# Designing a minibinder against an acyl carrier protein

The site on this acyl carrier protein from Acetobacteraceae mixes two kinds of chemistry. Leucine, isoleucine, phenylalanine and proline form a nonpolar patch, while serine, glutamine and acidic side chains lie around it. A binder has to cover the patch without leaving those polar groups cut off from water and unpaired.

Target sequence: MINVQQNIAALASSEDVVLNALRVAVMRKLGSAGRRAPAIEDSSNLLEVGVVDSQGLLDLILEVEEVCGLMFDPGRINFEDGVTLRALALAFA

Starting minibinder, 85 residues: SEVEKARRALKLLIEDFEERGMSKELIKIAKRGLKADEEKMYSYKKFLDEILKDMKYDPLPSEAGKKGYQTMKEYIKKKEEEEKQ

Modelled complex:
């Protein structure tokens, strides 16, 4: 009987999949621009530190939607804390 | 009302984005906001404001719906360059 564990794993998998997809997409964009792929903290403001520009952020969001089959919901983001990987991951239900 | 102002602002932004030929990703997200319900529309507007701030986007008098003024300013600048020399 594993239906409960399957549901828990699906929830954890969804959150981990989104965060991983975000990291992969960021690394891909940096590599395509010929930039080094630095370690990016989950709490780093992506725009402020210059990891991505605004267009890159939009590309990232749309890419993650397609990869994960989820929809971006900006209502889940607290913009006062900035646009971080953690904040973006929460925006994909 | 605040919702009506946000809806109008989104419409003007989308029109300006299309006129300037801004990215289709930006326009797609903005149009989602316009189609969303009241609460989500405002959330999309806040998100767009953050994005546009980073782009240093200046929606000229288009906060008042002056799309033509933006074009006129660019036209005058172009004519000045042609006539200056």
């Amino acid at each position: 009987m594993i239906n409960v564990q399957q549901n828990i794993a699906a929830l954890a998998s969804s959150e981990d999949v989104v965060l991983n997809a975000l990291r992969v997409a960021v690394m891909r964009k940096l590599g395509s621009a010929g930039r080094r792929a630095p370690a990016i903290e989950d709490s780093s403001n992506l725009l402020e530190v210059g990891v991505v520009d605004s267009q890159g952020l939009l590309d990232l969001i749309l890419e993650v939607e397609e990869v994960c089959g989820l929809m971006f919901d900006p209502g889940r983001i607290n913009f006062e804390d900035g646009v971080t990987l953690r904040a973006l991951a929460l925006a994909f239900a | 009302s605040e919702v009506e102002k946000a809806r109008r602002a989104l419409k003007l932004l989308i029109e300006d984005f299309e006129e300037r030929g801004m990215s289709k990703e930006l326009i797609k997200i903005a149009k989602r906001g316009l189609k969303a319900d009241e609460e989500k529309m405002y959330s999309y507007k806040k998100f767009l404001d953050e994005i546009l701030k980073d782009m240093k986007y200046d929606p000229l008098p288009s906060e008042a719906g002056k799309k033509g003024y933006q074009t006129m300013k660019e036209y005058i600048k172009k004519k000045e360059e042609e006539e200056k020399q």

All structures and binding changes here are computed predictions, and none has been confirmed by measurement.

At the start, binder helix 2 faces target Q55, L58, L62 and E65, while helix 3 runs from target D73 and P74 past F79 to S54. Each trial modifies the working design, the best one so far, and is compared with it. Residues belong to the binder unless marked as the target's.

## Helix 3 and the nonpolar patch

Trial 1, K46E+E50R+D54T, is predicted to bind much more weakly. In the starting design, K46 grazes target F79, E50 rests against it, and D54 hydrogen-bonds to the side chain and backbone of target S54. The shorter threonine may be unable to keep those bonds, but the variant has no reliable placement, and the substitutions cannot be judged separately.

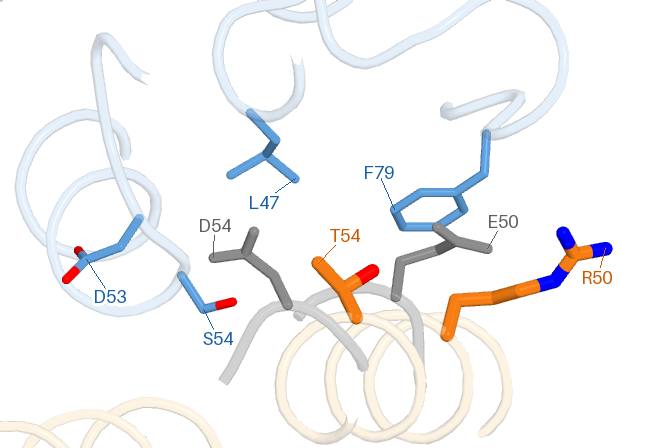
D54T and E50R near target L47, D53, S54 and F79, with old side chains in gray, new ones in orange and target residues in blue. These views use one predicted model apiece and draw its polar contacts as dashes; the text counts only contacts that most of the models share.

Trial 2, F47N, is predicted to impair binding severely. F47 lies against target L58, I61, F72, P74 and F79, and with asparagine the complex cannot be modelled with confidence. A small polar amide is probably a poor replacement for a ring covering so much nonpolar surface.

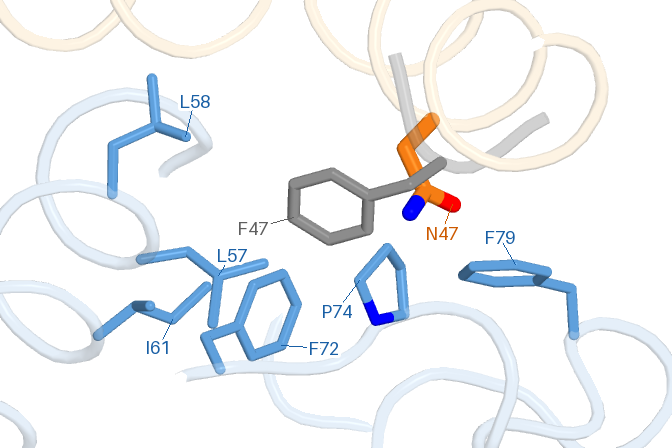
F47N laid onto the earlier design's pose, among target L58, I61, F72, P74 and F79.

## Helices 1 to 3 around target Q55 and L58

Trial 3, E19R, is predicted to improve binding and becomes the working design. Neither side chain at this helix 1 position holds a steady target contact. Elsewhere, I51 gains packing on target L58 and F79, M55 reaches target Q55, and D54 leaves target L47. The benefit is presumably indirect, perhaps through altered seating or a more favorable charge near an acidic target.

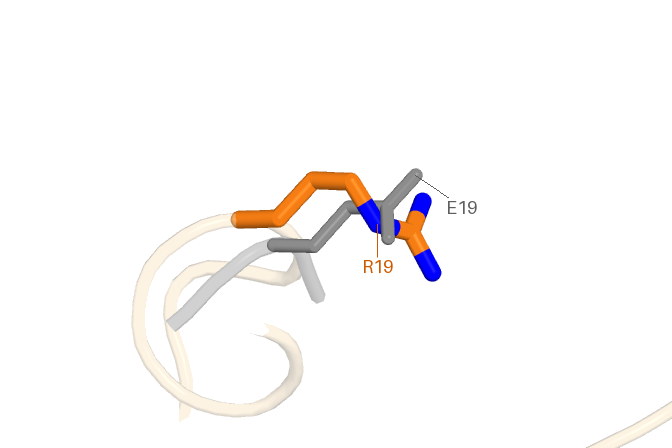
E19R, with no target residue close enough to be drawn.

Trial 4, L26M in helix 2, is predicted to be very harmful. Methionine touches target L58 just as leucine does, but I51 loses target L58 and F79, and D54 no longer packs against target S54. Leucine's compact, branched shape may seat the helices in a way that a flexible chain does not.

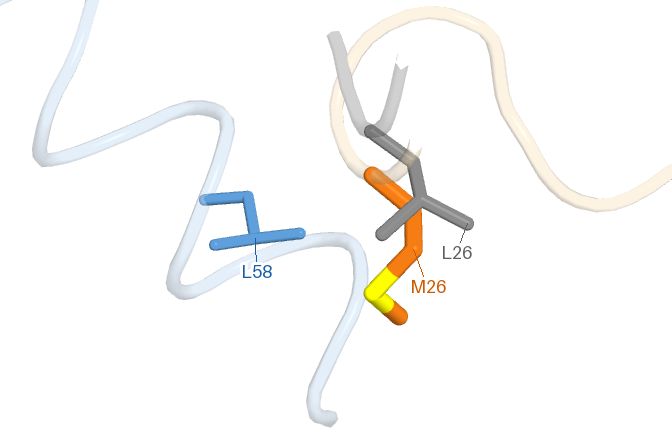
L26M beside target L58.

In trial 5, K40G+E50V+I51H is predicted to bind far more weakly. Beforehand, K40 forms a salt bridge with target D73, E50 touches target F79, and I51 touches target S54, L58 and F79. The variant's position is too uncertain to assign contacts. Glycine may loosen helix 3, and histidine may fit the nonpolar surface poorly, though neither effect is isolated.

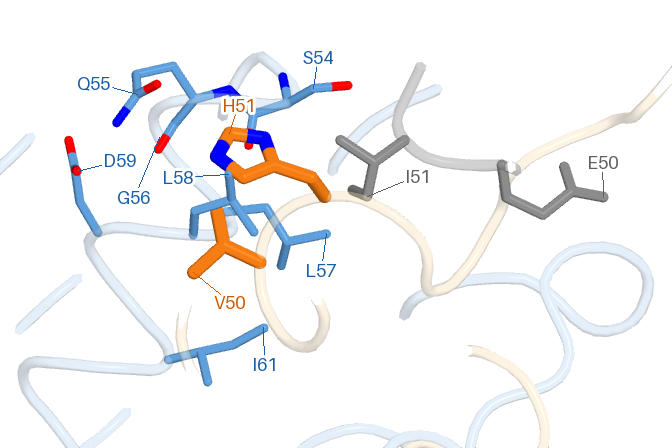
I51H and E50V laid onto the earlier design's pose, near target S54, Q55, L57 and L58.

Trial 6, S23K+R32T+M55N, is predicted to impair binding greatly. Loop position 23 trades a hydrogen bond to target Q55 for packing and a salt bridge with target D59. T32 loses arginine's bridge to target E65, which K28 takes up, and N55 hydrogen-bonds to target S54 and Q55 in place of methionine's packing. The new polar pairs apparently fail to repay what is lost.

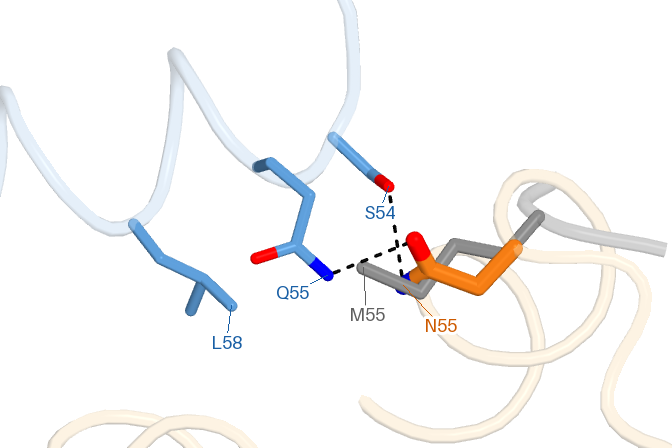
M55N with target S54, Q55 and L58.

Trial 7, E25R, is predicted to weaken binding. On helix 2, E25 hydrogen-bonds to target Q55 but sits near the like charge of target D59. Arginine gives up that bond and forms a salt bridge with the aspartate, while I51 and D54 lose some packing. A better local charge match may thus come at a cost to the fit of helix 3.

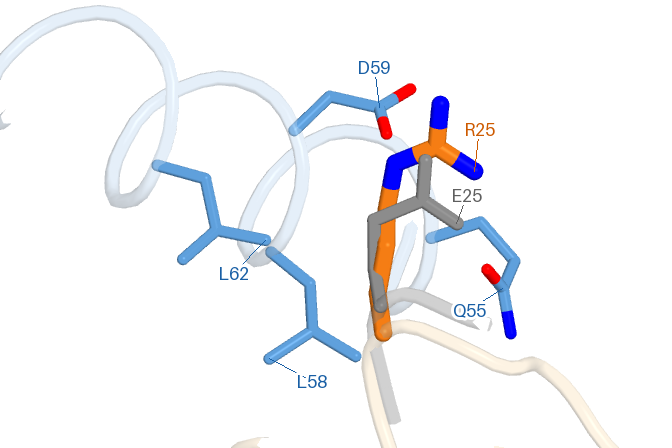
E25R with target Q55, L58, D59 and L62.

Trial 8, L26F, is predicted to be harmful. The ring keeps leucine's contact with target L58 and extends to target S54 and Q55. Meanwhile I51 and D54 stop packing against that serine, and M55 against that glutamine, which suggests that the ring displaces its neighbors.

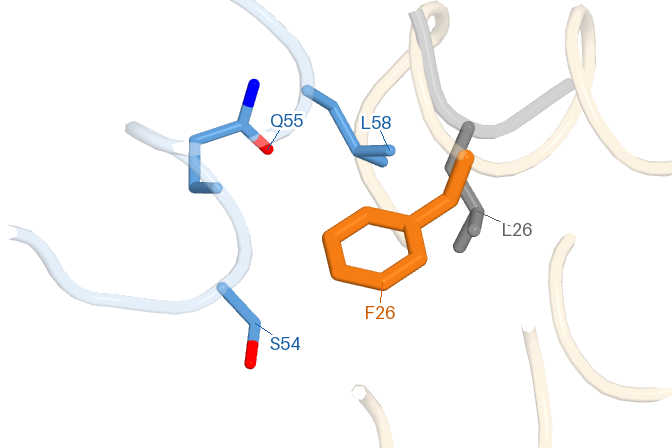
L26F with target S54, Q55 and L58.

## The edges at target P74 and S54

Trial 9, S43A, is predicted to tighten binding and joins E19R in the working design. Both side chains sit against target P74, and I51 loses its contact with target F79. Alanine probably suits the nonpolar proline ring better than a hydroxyl does, and it may also steady helix 3.

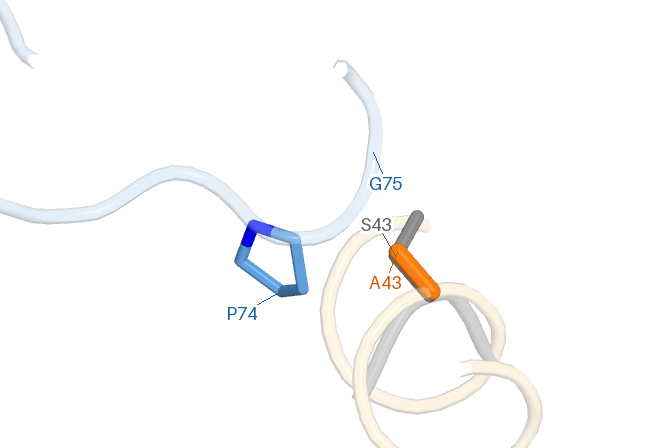
S43A beside target P74 and G75.

Trial 10, K56G, is predicted to bind much more weakly. This loop position has no steady target contact before or after. Although I29 and I51 gain packing, D54 loses its hydrogen bond to the backbone of target S54. Glycine's flexibility may unsettle the end of helix 3.

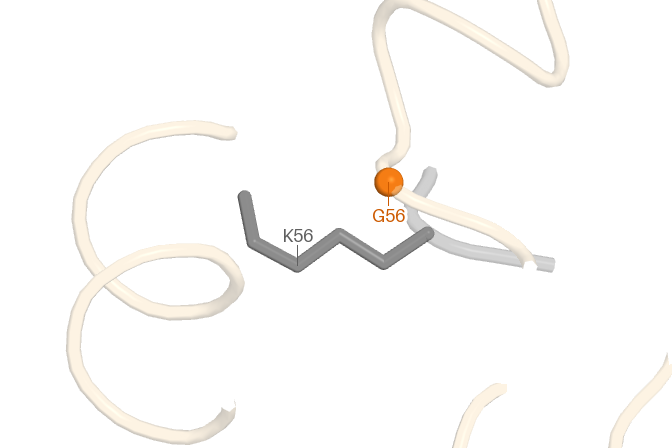
K56G, with no target residue near enough to show.

In trial 11, K40M is predicted to impair binding. In the current working design, K40 no longer holds its salt bridge to target D73. Methionine adds packing on target P74, and R32 reaches target M71, but D54 again loses its bond to the target S54 backbone. That loss may outweigh the added contact.

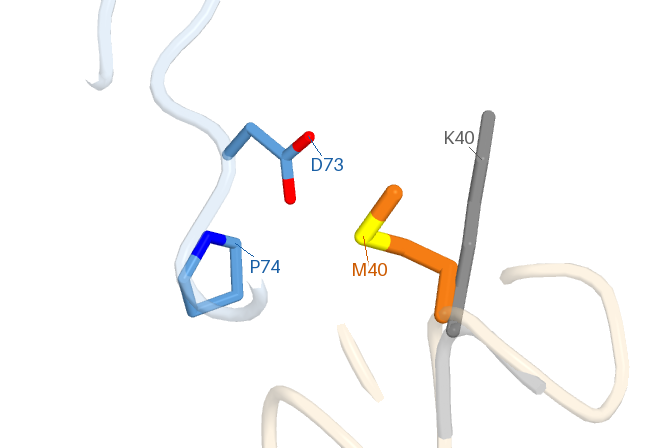
K40M beside target D73 and P74.

## The central patch and its surroundings

Trial 12, E25R+F47W+E50N, is predicted to be strongly harmful. R25 pairs with target D59, W47 meets the same target residues as F47, and N50 only brushes target F79, where glutamate packs. S23 also loses its hydrogen bond to target Q55. E25R alone costs less in an earlier working design, so the bulkier ring or the shorter residue at 50 probably adds to the damage.

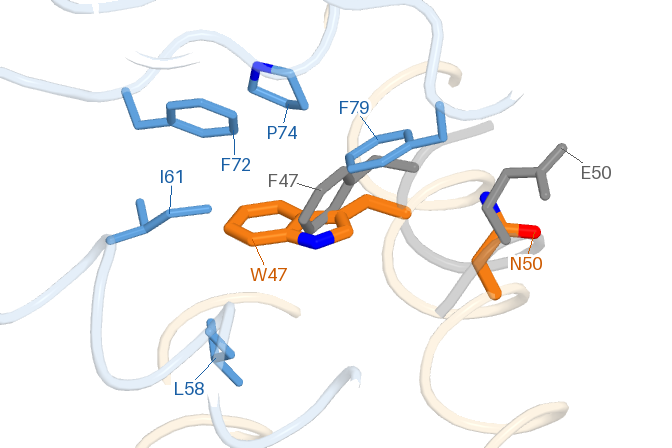
F47W and E50N with target L58, I61, F72, P74 and F79.

Trial 13, D49K+M55R+P61K, is predicted to bind far more weakly. M55 lies against target S54 and Q55, whereas arginine hardly reaches the serine. Positions 49 and 61 have no steady target contact in either design. The lost methionine packing is a plausible cause, but the charge changes or the loss of a loop proline could also contribute.

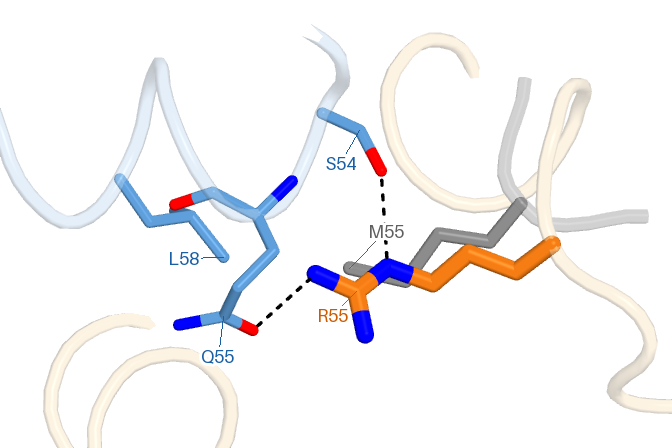
M55R with target S54, Q55 and L58.

Trial 14, E25D+R32I+F47W, is predicted to impair binding sharply. It shortens the side chain bonded to target Q55, removes the charge paired with target E65, and enlarges the central ring. No dependable binding arrangement emerges, so the responsible change remains unknown.

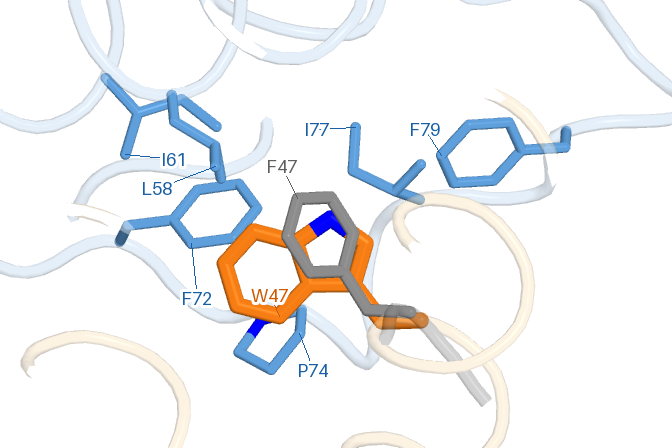
F47W laid onto the earlier design's pose, among target L58, I61, F72, P74, I77 and F79.

Trial 15, E80K in helix 4, is predicted to weaken binding. Neither residue has a steady target contact, and the only interface change is that I51 regains target F79. The contacts do not explain this result, but it cautions against reading E19R as a general reward for positive charge.

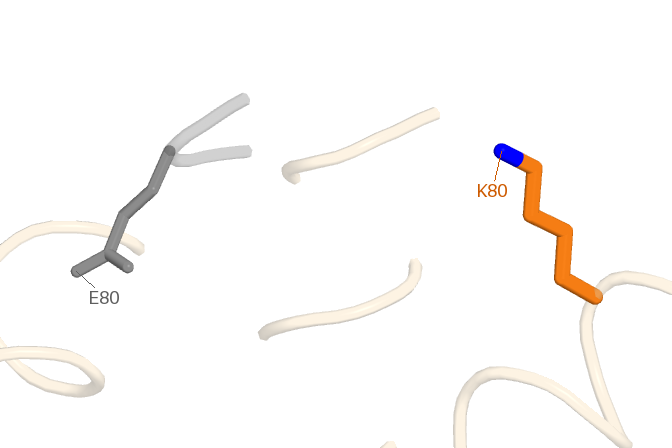
E80K, with the old binder laid onto the new pose and no target residue close enough to draw.

## The rim, from target Q55 to F79

Trial 16, E25Q, is predicted to be harmful. Glutamine keeps the contacts with target Q55 and L62 and replaces the like-charge approach to target D59 with a hydrogen bond. However, D54 loses its bond to the target S54 backbone. As with arginine, an apparent local gain comes with a loss on helix 3, which may matter more.

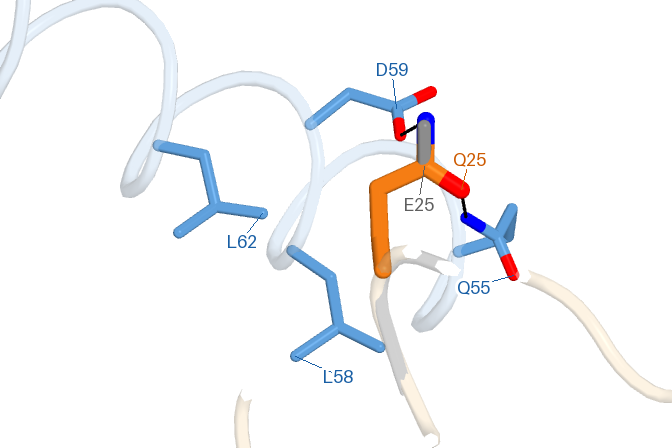
E25Q with target Q55, L58, D59 and L62.

Trial 17, E50F, is predicted to be harmless, leaving binding about the same, and is not carried forward. The ring keeps glutamate's contact with target F79 and adds target L47 and V83, while I51 loses target L58. The gain and loss may roughly cancel.

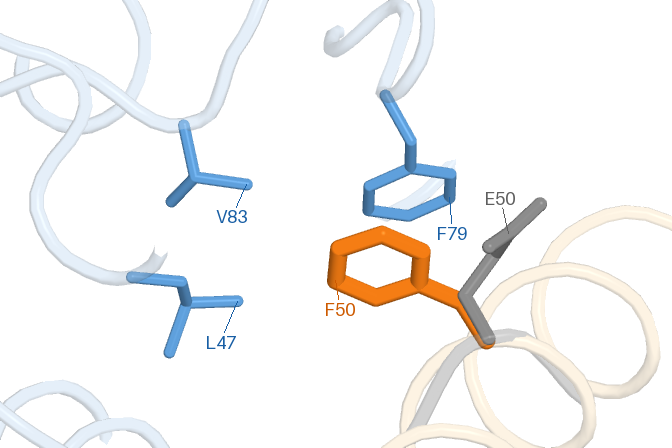
E50F with target L47, F79 and V83.

In trial 18, L26Q is predicted to bind much more weakly. Glutamine still touches target L58 and adds hydrogen bonds to target D59 and the target Q55 backbone. The binder shifts, however, and S23 and E25 lose their bonds to target Q55. Together with methionine and phenylalanine, this suggests that both leucine's shape and its nonpolar character matter.

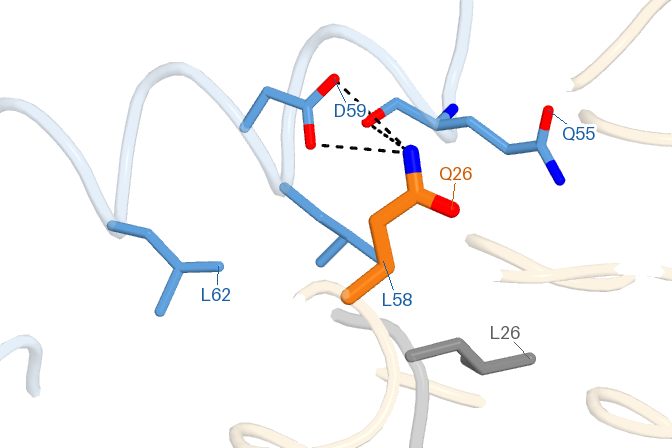
L26Q with target Q55, L58, D59 and L62.

Trial 19, K40M+K45M+K67Q, is predicted to improve binding and is adopted. M40 rests on target P74, where lysine has no steady contact, while positions 45 in helix 3 and 67 in helix 4 stay off the interface. Since K40M alone is predicted to be harmful, the gain seems to require one or both of the other substitutions, for reasons the contacts do not reveal.

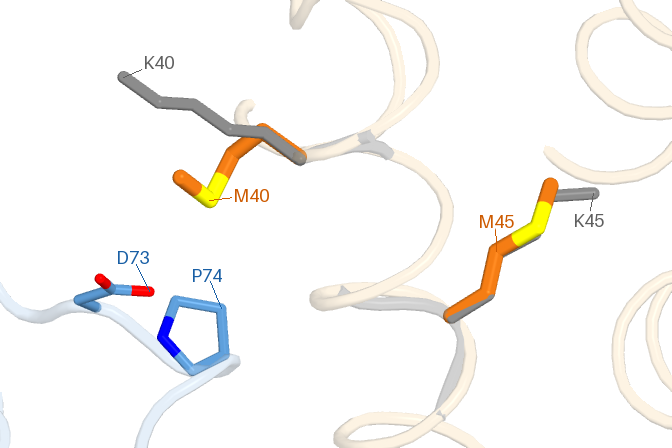
K40M and K45M, with target D73 and P74.

## The interface as a whole

The best design carries E19R+K40M+S43A+K45M+K67Q. It is predicted to bind much more tightly than the starting design, and its interface is modelled with confidence.

Final sequence: SEVEKARRALKLLIEDFERRGMSKELIKIAKRGLKADEEMMYAYMKFLDEILKDMKYDPLPSEAGKQGYQTMKEYIKKKEEEEKQ

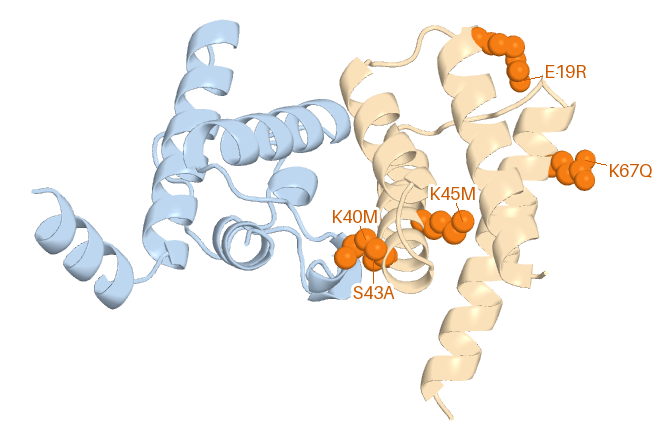
The final complex, with the target in pale blue, the binder in pale orange and side chains that differ from the start as orange spheres.

The predictions favor a nonpolar center of particular shape: phenylalanine at binder position 47 against target L58, I61, F72, P74 and F79, with leucine at 26 and isoleucine at 51 on target L58. Beside target P74, where Y44 also packs, they favor alanine at 43. Methionine at 40 is favored only in company with K45M+K67Q. Position 50, against target F79, accepts glutamate or phenylalanine.

Around that center, the favored designs keep D54 hydrogen-bonded to target S54 with M55 packed alongside, S23 and E25 bonded to target Q55, and R32 paired with target E65. Of these, only E25 is tested on its own, and glutamate is preferred there despite the nearby target D59.

The predictions argue against a small polar residue at 47, methionine, phenylalanine or glutamine at 26, arginine or glutamine at 25, glycine at 56 and lysine at 80. Tryptophan at 47 is suspect, though it appears only in combinations. A new salt bridge or hydrogen bond is not enough to improve predicted binding here, so each is best weighed against the contacts it disturbs.